# An antibody Fv against the helix and strands of a DUF2249 domain

An exposed phenylalanine, set on a strand beside a helix, marks the binding site on this target, a DUF2249 domain-containing protein from Actinomycetes. All structures and binding effects described here are computed, and none is measured.

Target sequence: MTIEELPLTEAPSGCGCGGHEAHPPMIDAAAIPHRIRHAAVLGVAQSMRGGEAFVIRAPHLPTPLLAQIEQLPGQWAFEVLTDGPEHWDVKATRTAL

Starting Fv: VH: QVQLQESGPGLVKPSETLSLTCTVSGFPVSKADWHWVRQAPGKGLEWLGVIEKDGTTDYNTPFTSRLTISVDTSKNQFSLKLSSVTAADTAVYYCARSKHKAIDHWGQGTLVTVSS VL: EIVLTQSPDFQSVTPKEKVTITCRASQSVILFLHWYQQKPDQSPKLLIKHANVLDSGIPSRFSGSGSGTDFTLTINSLEAEDAATYYCQQTRQFPYTFGQGTKLEIK

The predicted pose of the binder on its target:
């Protein structure tokens, strides 16, 4: 039985025409075993090119993780998309390399 | 539903200790982080310090030798002691609650005047 | 210590106009920046937490944006009751700090 390694999902765009924006991929941190959670999320962040973004879903605001992402090379911007009560979604954008 | 109320003397003499208590109702003091913030007349807000739910304290740099924040869970209160006060410590003192680092409830504030 | 500089210090505005207040941090606070409103003779009140999240019960005419060092509070279609002093606060690192405040008056 295969188990998904990362719970990555993309919600379909409501518009499929004309080169409209795609939704950034989402990683559900709670679905990742605690021991490897930070490494998995940092690996996704390190793969981002300039202008690319991803969403971190966590059961609470992932303060230490956001600080670690900001220390990665490049420039980073963050935005809270969902603030609970069940989960927090934070968009991380690598605005420049 | 959550309410914070400061109490203590409104007048304190120079060199003495300013002592304030914040009474918390509608929420257990053991379940959040608690702050003291002050505002000198006509001035902006100044963060004094926090006691976190785990008992850890952090104080603003000028106050590290003079400030103590403590919790009394049996009375559902937390308190501030600021020693060796001067006229520069005259301010409205607010107690406050934070969750997730944002201060979401404030007391009404109490004016403390330091004067001979 | 992280210094927060607000701009402008003071602004007089007509009702229904859009108002923008900025807060610049001397070093990155990521998204750990909060906005408070203080009306005359009242305690501060939380408006926006974590740069862009409206607190419960805050009217939708208020919004926040930014991350890192540059943050903006926007009031779309100002109401008379919005006359107040607005403060930003960072909670990225101790000591926590407030901006110097922006006073809004209504014409």
């Amino acid at each position: 039985m295969t188990i998904e390694e990362l719970p990555l999902t993309e919600a379909p765009s409501g518009c499929g025409c004309g080169g409209h924006e795609a939704h950034p991929p989402m990683i559900d941190a709670a679905a990742i075993p605690h021991r490897i959670r930070h490494a998995a999320v940092l690996g996704v962040a390190q793969s981002m090119r300039g202008g690319e973004a991803f969403v971190i879903r966590a059961p609470h605001l992932p303060t230490p993780l956001l600080a670690q992402i900001e220390q990665l090379p490049g420039q980073w911007a963050f935005e809270v998309l969902t603030d609970g009560p069940e989960h927090w979604d934070v968009k991380a954008t690598r605005t420049a390399l | 539903q959550v309410q914070l109320q400061e109490s203590g003397p409104g007048l304190v003499k120079p060199s003495e200790t300013l002592s304030l208590t914040c009474t918390v109702s509608g929420f257990p003091v053991s379940k959040a982080d608690w702050h003291w913030v002050r505002q000198a007349p006509g001035k902006g807000l100044e963060w004094l310090g926090v006691i976190e739910k785990d008992g850890t304290t952090d104080y603003n740099t000028p106050f590290t030798s003079r400030l103590t924040i403590s919790v009394d869970t049996s009375k559902n209160q937390f308190s501030l002691k600021l020693s060796s006060v001067t006229a520069a410590d005259t301010a409205v003192y607010y107690c406050a609650r934070s969750k997730h680092k944002a201060i979401d409830h404030w007391g009404q504030g109490t004016l403390v005047t330091v004067s001979s | 210590e992280i210094v927060l500089t607000q701009s402008p210090d003071f602004q007089s505005v007509t009702p229904k106009e859009k108002v923008t207040i900025t807060c610049r941090a001397s070093q990155s606070v990521i998204l750990f920046l909060h906005w408070y409103q203080q009306k005359p003779d009242q305690s501060p009140k939380l408006l926006i937490k974590h740069a862009n999240v409206l607190d419960s019960g805050i009217p939708s005419r208020f919004s926040g944006s930014g991350s890192g060092t540059d943050f903006t509070l926007t009031i779309n279609s100002l109401e008379a009751e919005d006359a107040a002093t607005y403060y930003c606060q960072q909670t990225r690192q101790f000591p926590y700090t407030f901006g110097q405040g922006t006073k809004l008056e209504i014409k």

Binder residues carry the prefix H: or L: for the heavy or light chain, and target residues have none. Numbering runs sequentially along each chain, without an antibody scheme.

The phenylalanine is F78. Around it lie T63, L66, A67 and E70 on the helix, V80, D83 and W88 on the strands, and L61 in a loop. Each trial makes one swap in the parent, the best design so far, and is compared with that parent.

## CDR-L1 between helix and strand

Trial 1 makes the swap L:I30T in CDR-L1, where the isoleucine rests against L66, A67, E70 and F78. The swap is predicted to weaken binding. Threonine only grazes A67 and E70, and it loses L66 and F78. Although branched like isoleucine, it is probably too short and polar for this largely hydrophobic patch.

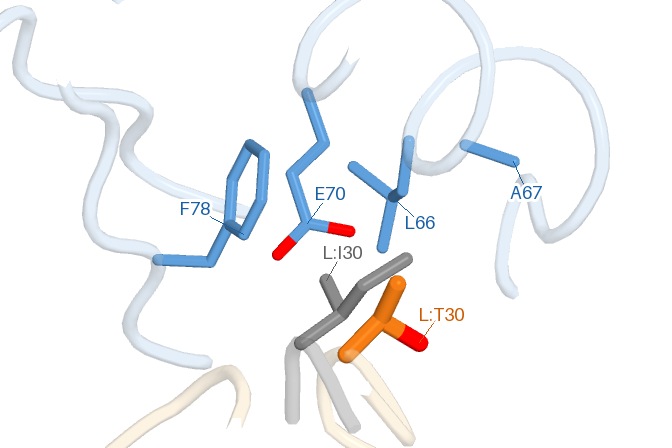
L:I30T is shown with L66, A67, E70 and F78, with the old side chain in gray, the new one in orange and target residues in blue. Here and below, any dashes link polar atoms that lie close in one sampled model; the text follows the consensus of the predictions, so the two can differ.

Trial 2, L:I30D, replaces the same isoleucine between helix and strand with aspartate. This variant is expected to be a much weaker binder, and the model cannot place it reliably on the target. A likely reason is that the carboxylate would have to shed water beside L66 and F78 while facing the like charge of E70.

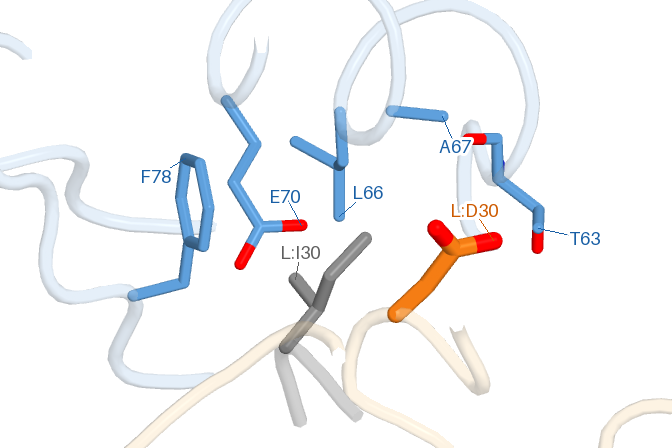
L:I30D is shown with T63, L66, A67, E70 and F78.

Trial 3, L:I30F, puts an aromatic ring where the isoleucine meets L66 and F78. It underperforms badly in silico. No trustworthy pose emerges, so there are no contacts to interpret, but the rigid ring may be too large for the space despite being hydrophobic.

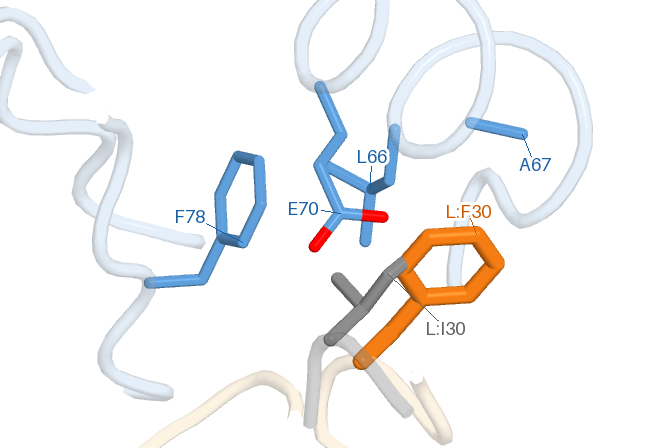
L:I30F is shown with L66, A67, E70 and F78.

## CDR-L3 and CDR-L1 along the helix

Trial 4, L:R92E, reverses the charge of a CDR-L3 arginine that forms a salt bridge with E70. The swap is predicted to be neutral, and the parent stays. Glutamate makes no lasting contact with the target, which suggests that the salt bridge adds little. Exposed ion pairs often gain about as much from pairing as they lose in hydration.

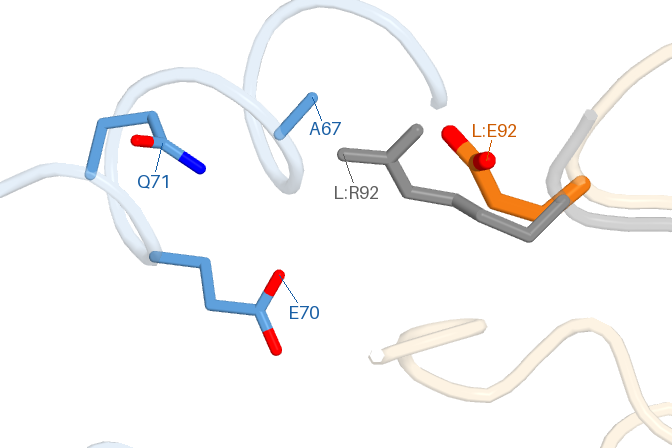
L:R92E is shown with A67, E70 and Q71.

Trial 5, L:R92Y, exchanges that arginine, the partner of E70, for tyrosine. This is predicted to strengthen binding, and the variant becomes the parent. Tyrosine lies against T63, and covering this part of the helix with a ring appears to be worth more than offering either charge.

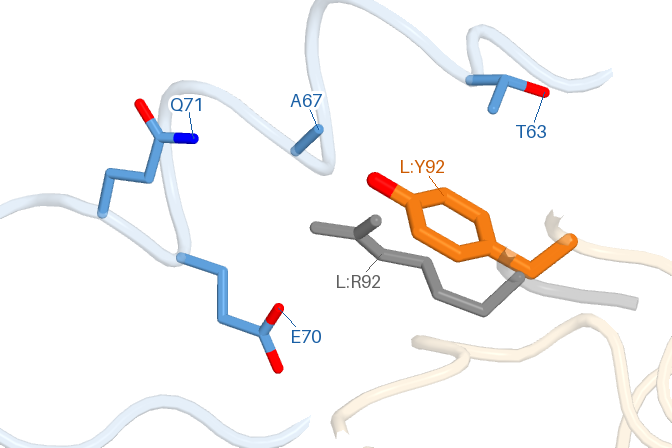
L:R92Y is shown with T63, A67, E70 and Q71.

Trial 6, L:I30V, shortens the isoleucine, which in this parent touches L66, A67 and F78. The swap is expected to hurt. Valine keeps L66 and F78 but gives up A67, which L:Y92 now reaches. With one carbon fewer, it probably fills the space less completely in this parent.

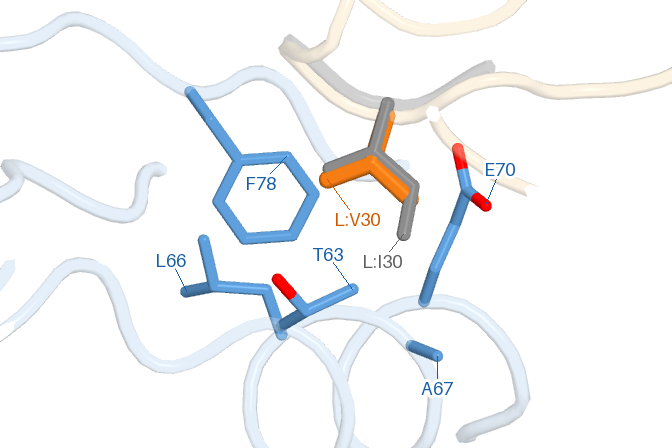
L:I30V is shown with T63, L66, A67, E70 and F78.

## The strands and their border with the helix

Trial 7, L:N52V, changes a CDR-L2 asparagine that hydrogen-bonds to the backbone of V80. It is predicted to be strongly deleterious, and the binding pose becomes uncertain. A valine side chain cannot form hydrogen bonds, so it may leave a polar group on the strand without a partner.

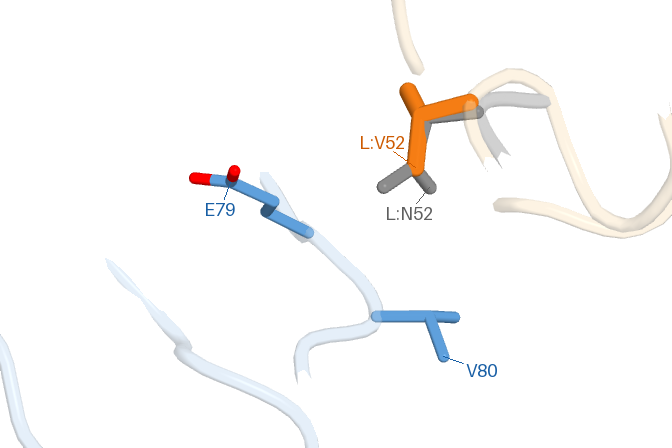
L:N52V is shown with E79 and V80.

Trial 8, L:I30Y, puts tyrosine in place of the isoleucine that contacts L66, A67 and F78. Predicted binding weakens sharply, and the complex has no dependable arrangement. Taken with the phenylalanine result, this suggests that the position has too little room for an aromatic ring.

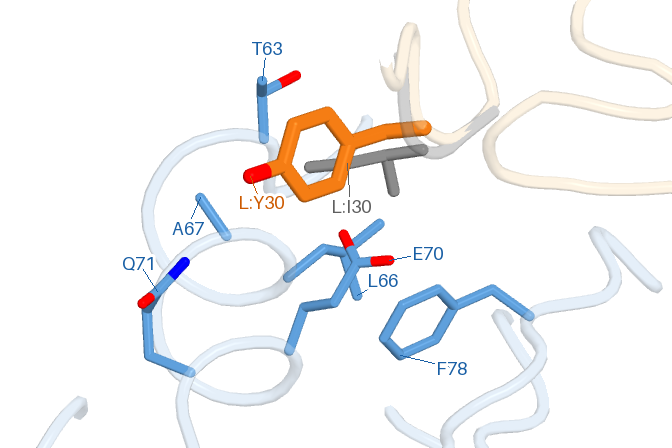
L:I30Y is shown with T63, L66, A67, E70, Q71 and F78.

Trial 9, H:H100S, alters the CDR-H3 histidine that leans on W88. The variant performs about as well as the parent in silico and is not carried forward. Serine only brushes the tryptophan, so the contact between the two rings seems to contribute little.

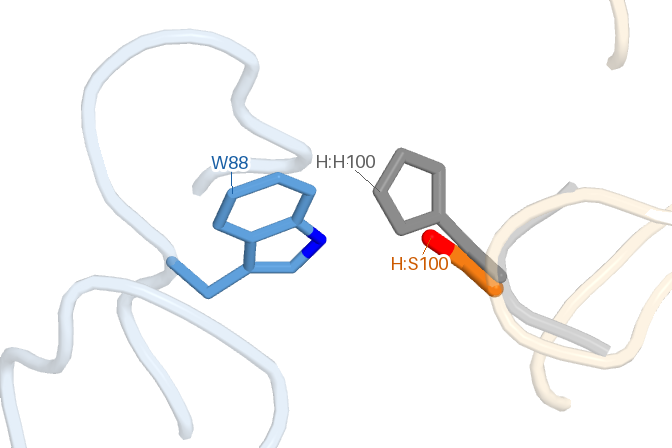
H:H100S is shown with W88.

Trial 10, L:N52W, replaces the asparagine bonded to the V80 backbone with tryptophan. The result is expected to be a far weaker binder. Tryptophan lies against E79 and V80, but the hydrogen bond is gone, and elsewhere H:H100 leaves W88 and L:Y92 leaves T63. The bulky ring may shift the whole Fv, so that its local packing comes at the expense of distant contacts.

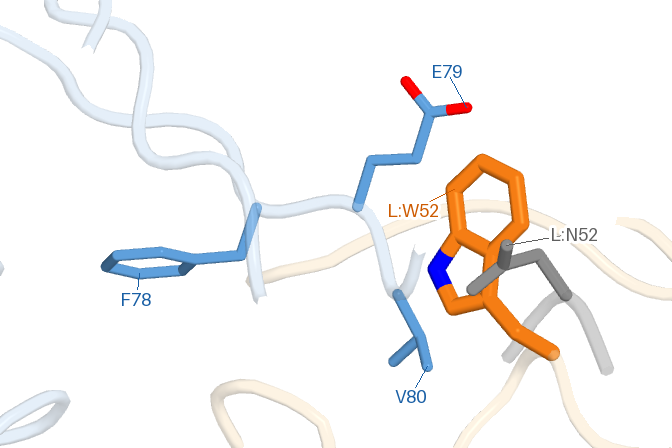
L:N52W is shown with F78, E79 and V80.

## CDR-L1 from the L61 loop to E70

Trial 11, L:F32L, changes the CDR-L1 phenylalanine that sits against L61 and T63. It outperforms the parent by a wide margin in silico and becomes the new parent. Leucine touches the same residues, while H:H100 loses its contact with W88, so the contacts alone do not explain the gain. A smaller, more flexible side chain may fit more easily where the loop meets the helix.

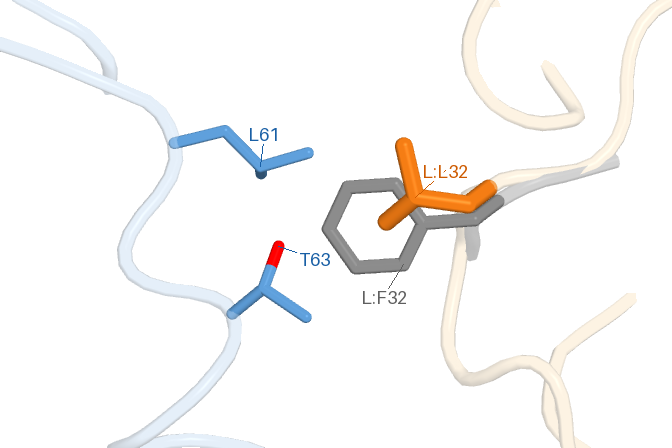
L:F32L is shown with L61 and T63.

Trial 12, L:L32Y, swaps this leucine, which contacts L61 and T63, for tyrosine. The swap is predicted to weaken binding. Tyrosine keeps both neighbors and even adds a hydrogen bond to T63. The bond apparently cannot offset the return of an aromatic ring, which suggests that shape matters more here.

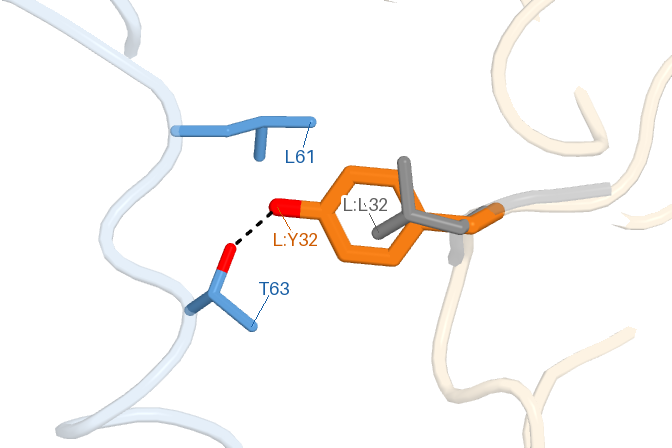
L:L32Y is shown with L61 and T63.

Trial 13, L:S28N, lengthens a CDR-L1 serine that hydrogen-bonds to E70. It is expected to hurt a great deal. Asparagine still bonds to E70, and H:H100 regains W88, so the contacts give no clear cause. One possibility is that the longer side chain keeps the bond only by displacing its own loop.

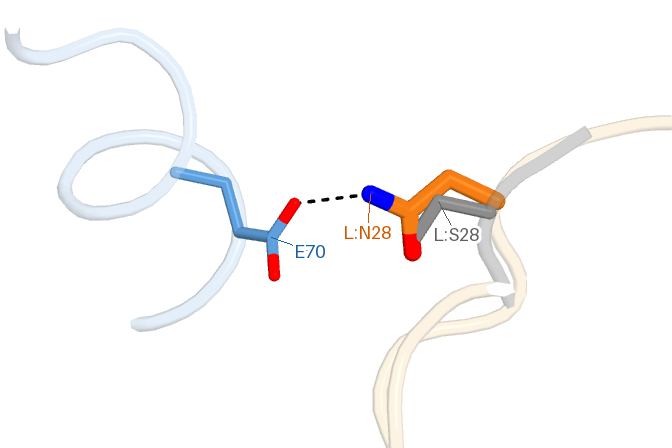
L:S28N is shown with E70.

Trial 14, L:L32M, puts methionine where leucine meets L61 and T63. The predicted effect is neutral, and leucine stays. Methionine makes only glancing contact with those residues. Since it matches leucine while both aromatics fall behind, avoiding a rigid ring may count for more here than close packing.

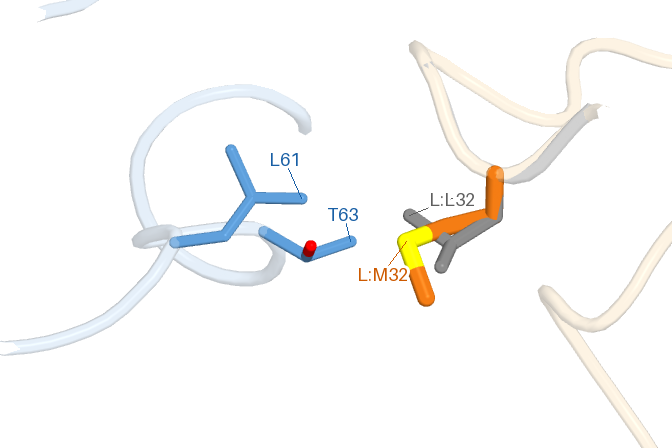
L:L32M is shown with L61 and T63.

## The light chain around V80 and F78

Trial 15 makes L:N52V in the parent that now carries L:L32, where the asparagine both bonds to the V80 backbone and rests against that residue. The variant underperforms in silico, though less severely than in trial 7. Valine merely skims E79 and V80, and the missing hydrogen bond is again the likely cost.

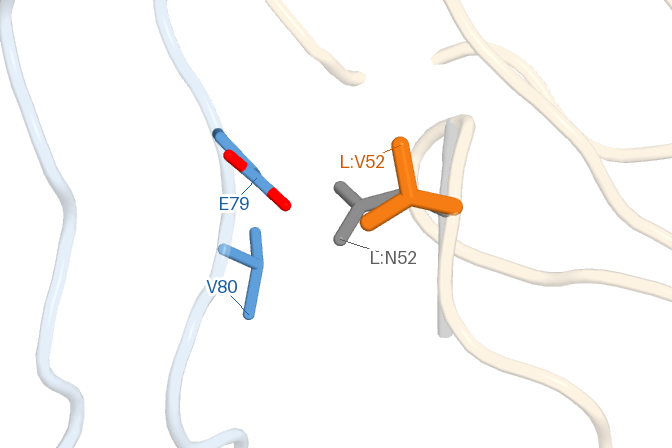
L:N52V is shown with E79 and V80.

Trial 16 makes L:I30V in the same parent, whose isoleucine touches L66, A67, E70 and F78. Here the swap is predicted to be neutral, and isoleucine is retained. Valine contacts T63, L66, A67 and F78, and H:H100 returns to W88. This parent differs from that of trial 6 only by L:F32L, so the smaller neighbor may let the loop settle in a way that accommodates valine. A result on one parent need not hold on another.

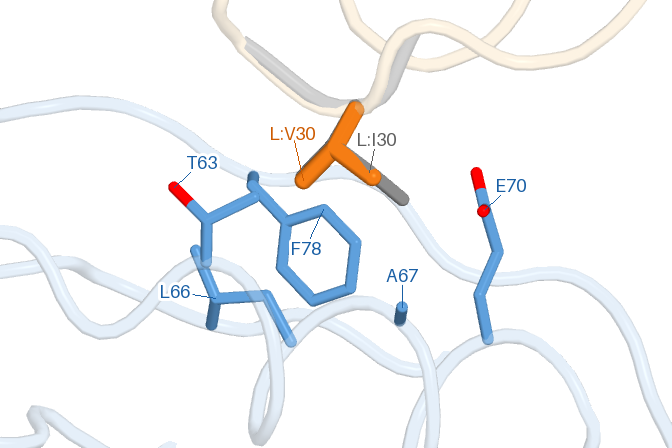
L:I30V is shown with T63, L66, A67, E70 and F78.

## The interface as a whole

The best design carries L:R92Y and L:F32L. It is expected to be a much stronger binder than the starting Fv, and its interface is modelled with confidence.

Final Fv: VH: QVQLQESGPGLVKPSETLSLTCTVSGFPVSKADWHWVRQAPGKGLEWLGVIEKDGTTDYNTPFTSRLTISVDTSKNQFSLKLSSVTAADTAVYYCARSKHKAIDHWGQGTLVTVSS VL: EIVLTQSPDFQSVTPKEKVTITCRASQSVILLLHWYQQKPDQSPKLLIKHANVLDSGIPSRFSGSGSGTDFTLTINSLEAEDAATYYCQQTYQFPYTFGQGTKLEIK

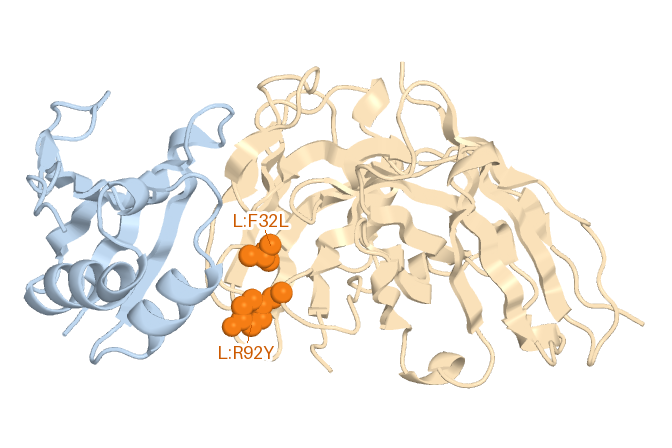
The final complex is shown with the target in pale blue, the binder in pale orange and the side chains from L:F32L and L:R92Y as orange spheres.

The predictions favor a light chain that spans the target's helix and strands. Against L66, A67 and F78, they call for a compact, branched hydrophobic residue at L:30. Isoleucine serves throughout, and valine matches it only alongside L:L32. Threonine is disfavored there, and aspartate, phenylalanine and tyrosine strongly so. Beside L61 and T63, the predictions prefer leucine or methionine at L:32 to an aromatic ring. At L:92, they prefer a tyrosine against T63 to arginine or glutamate.

Small polar side chains flank this packing. The predictions favor keeping L:S28 on E70, where even asparagine is costly, and L:N52 on the V80 backbone, where valine and tryptophan are best avoided. L:L31 and L:S67 on F78, L:H50 on L61 and W88, and L:V53 on V80 and D83 complete the modelled interface, although no trial tests them. The heavy chain's contact with W88 and the salt bridge to E70 both appear dispensable.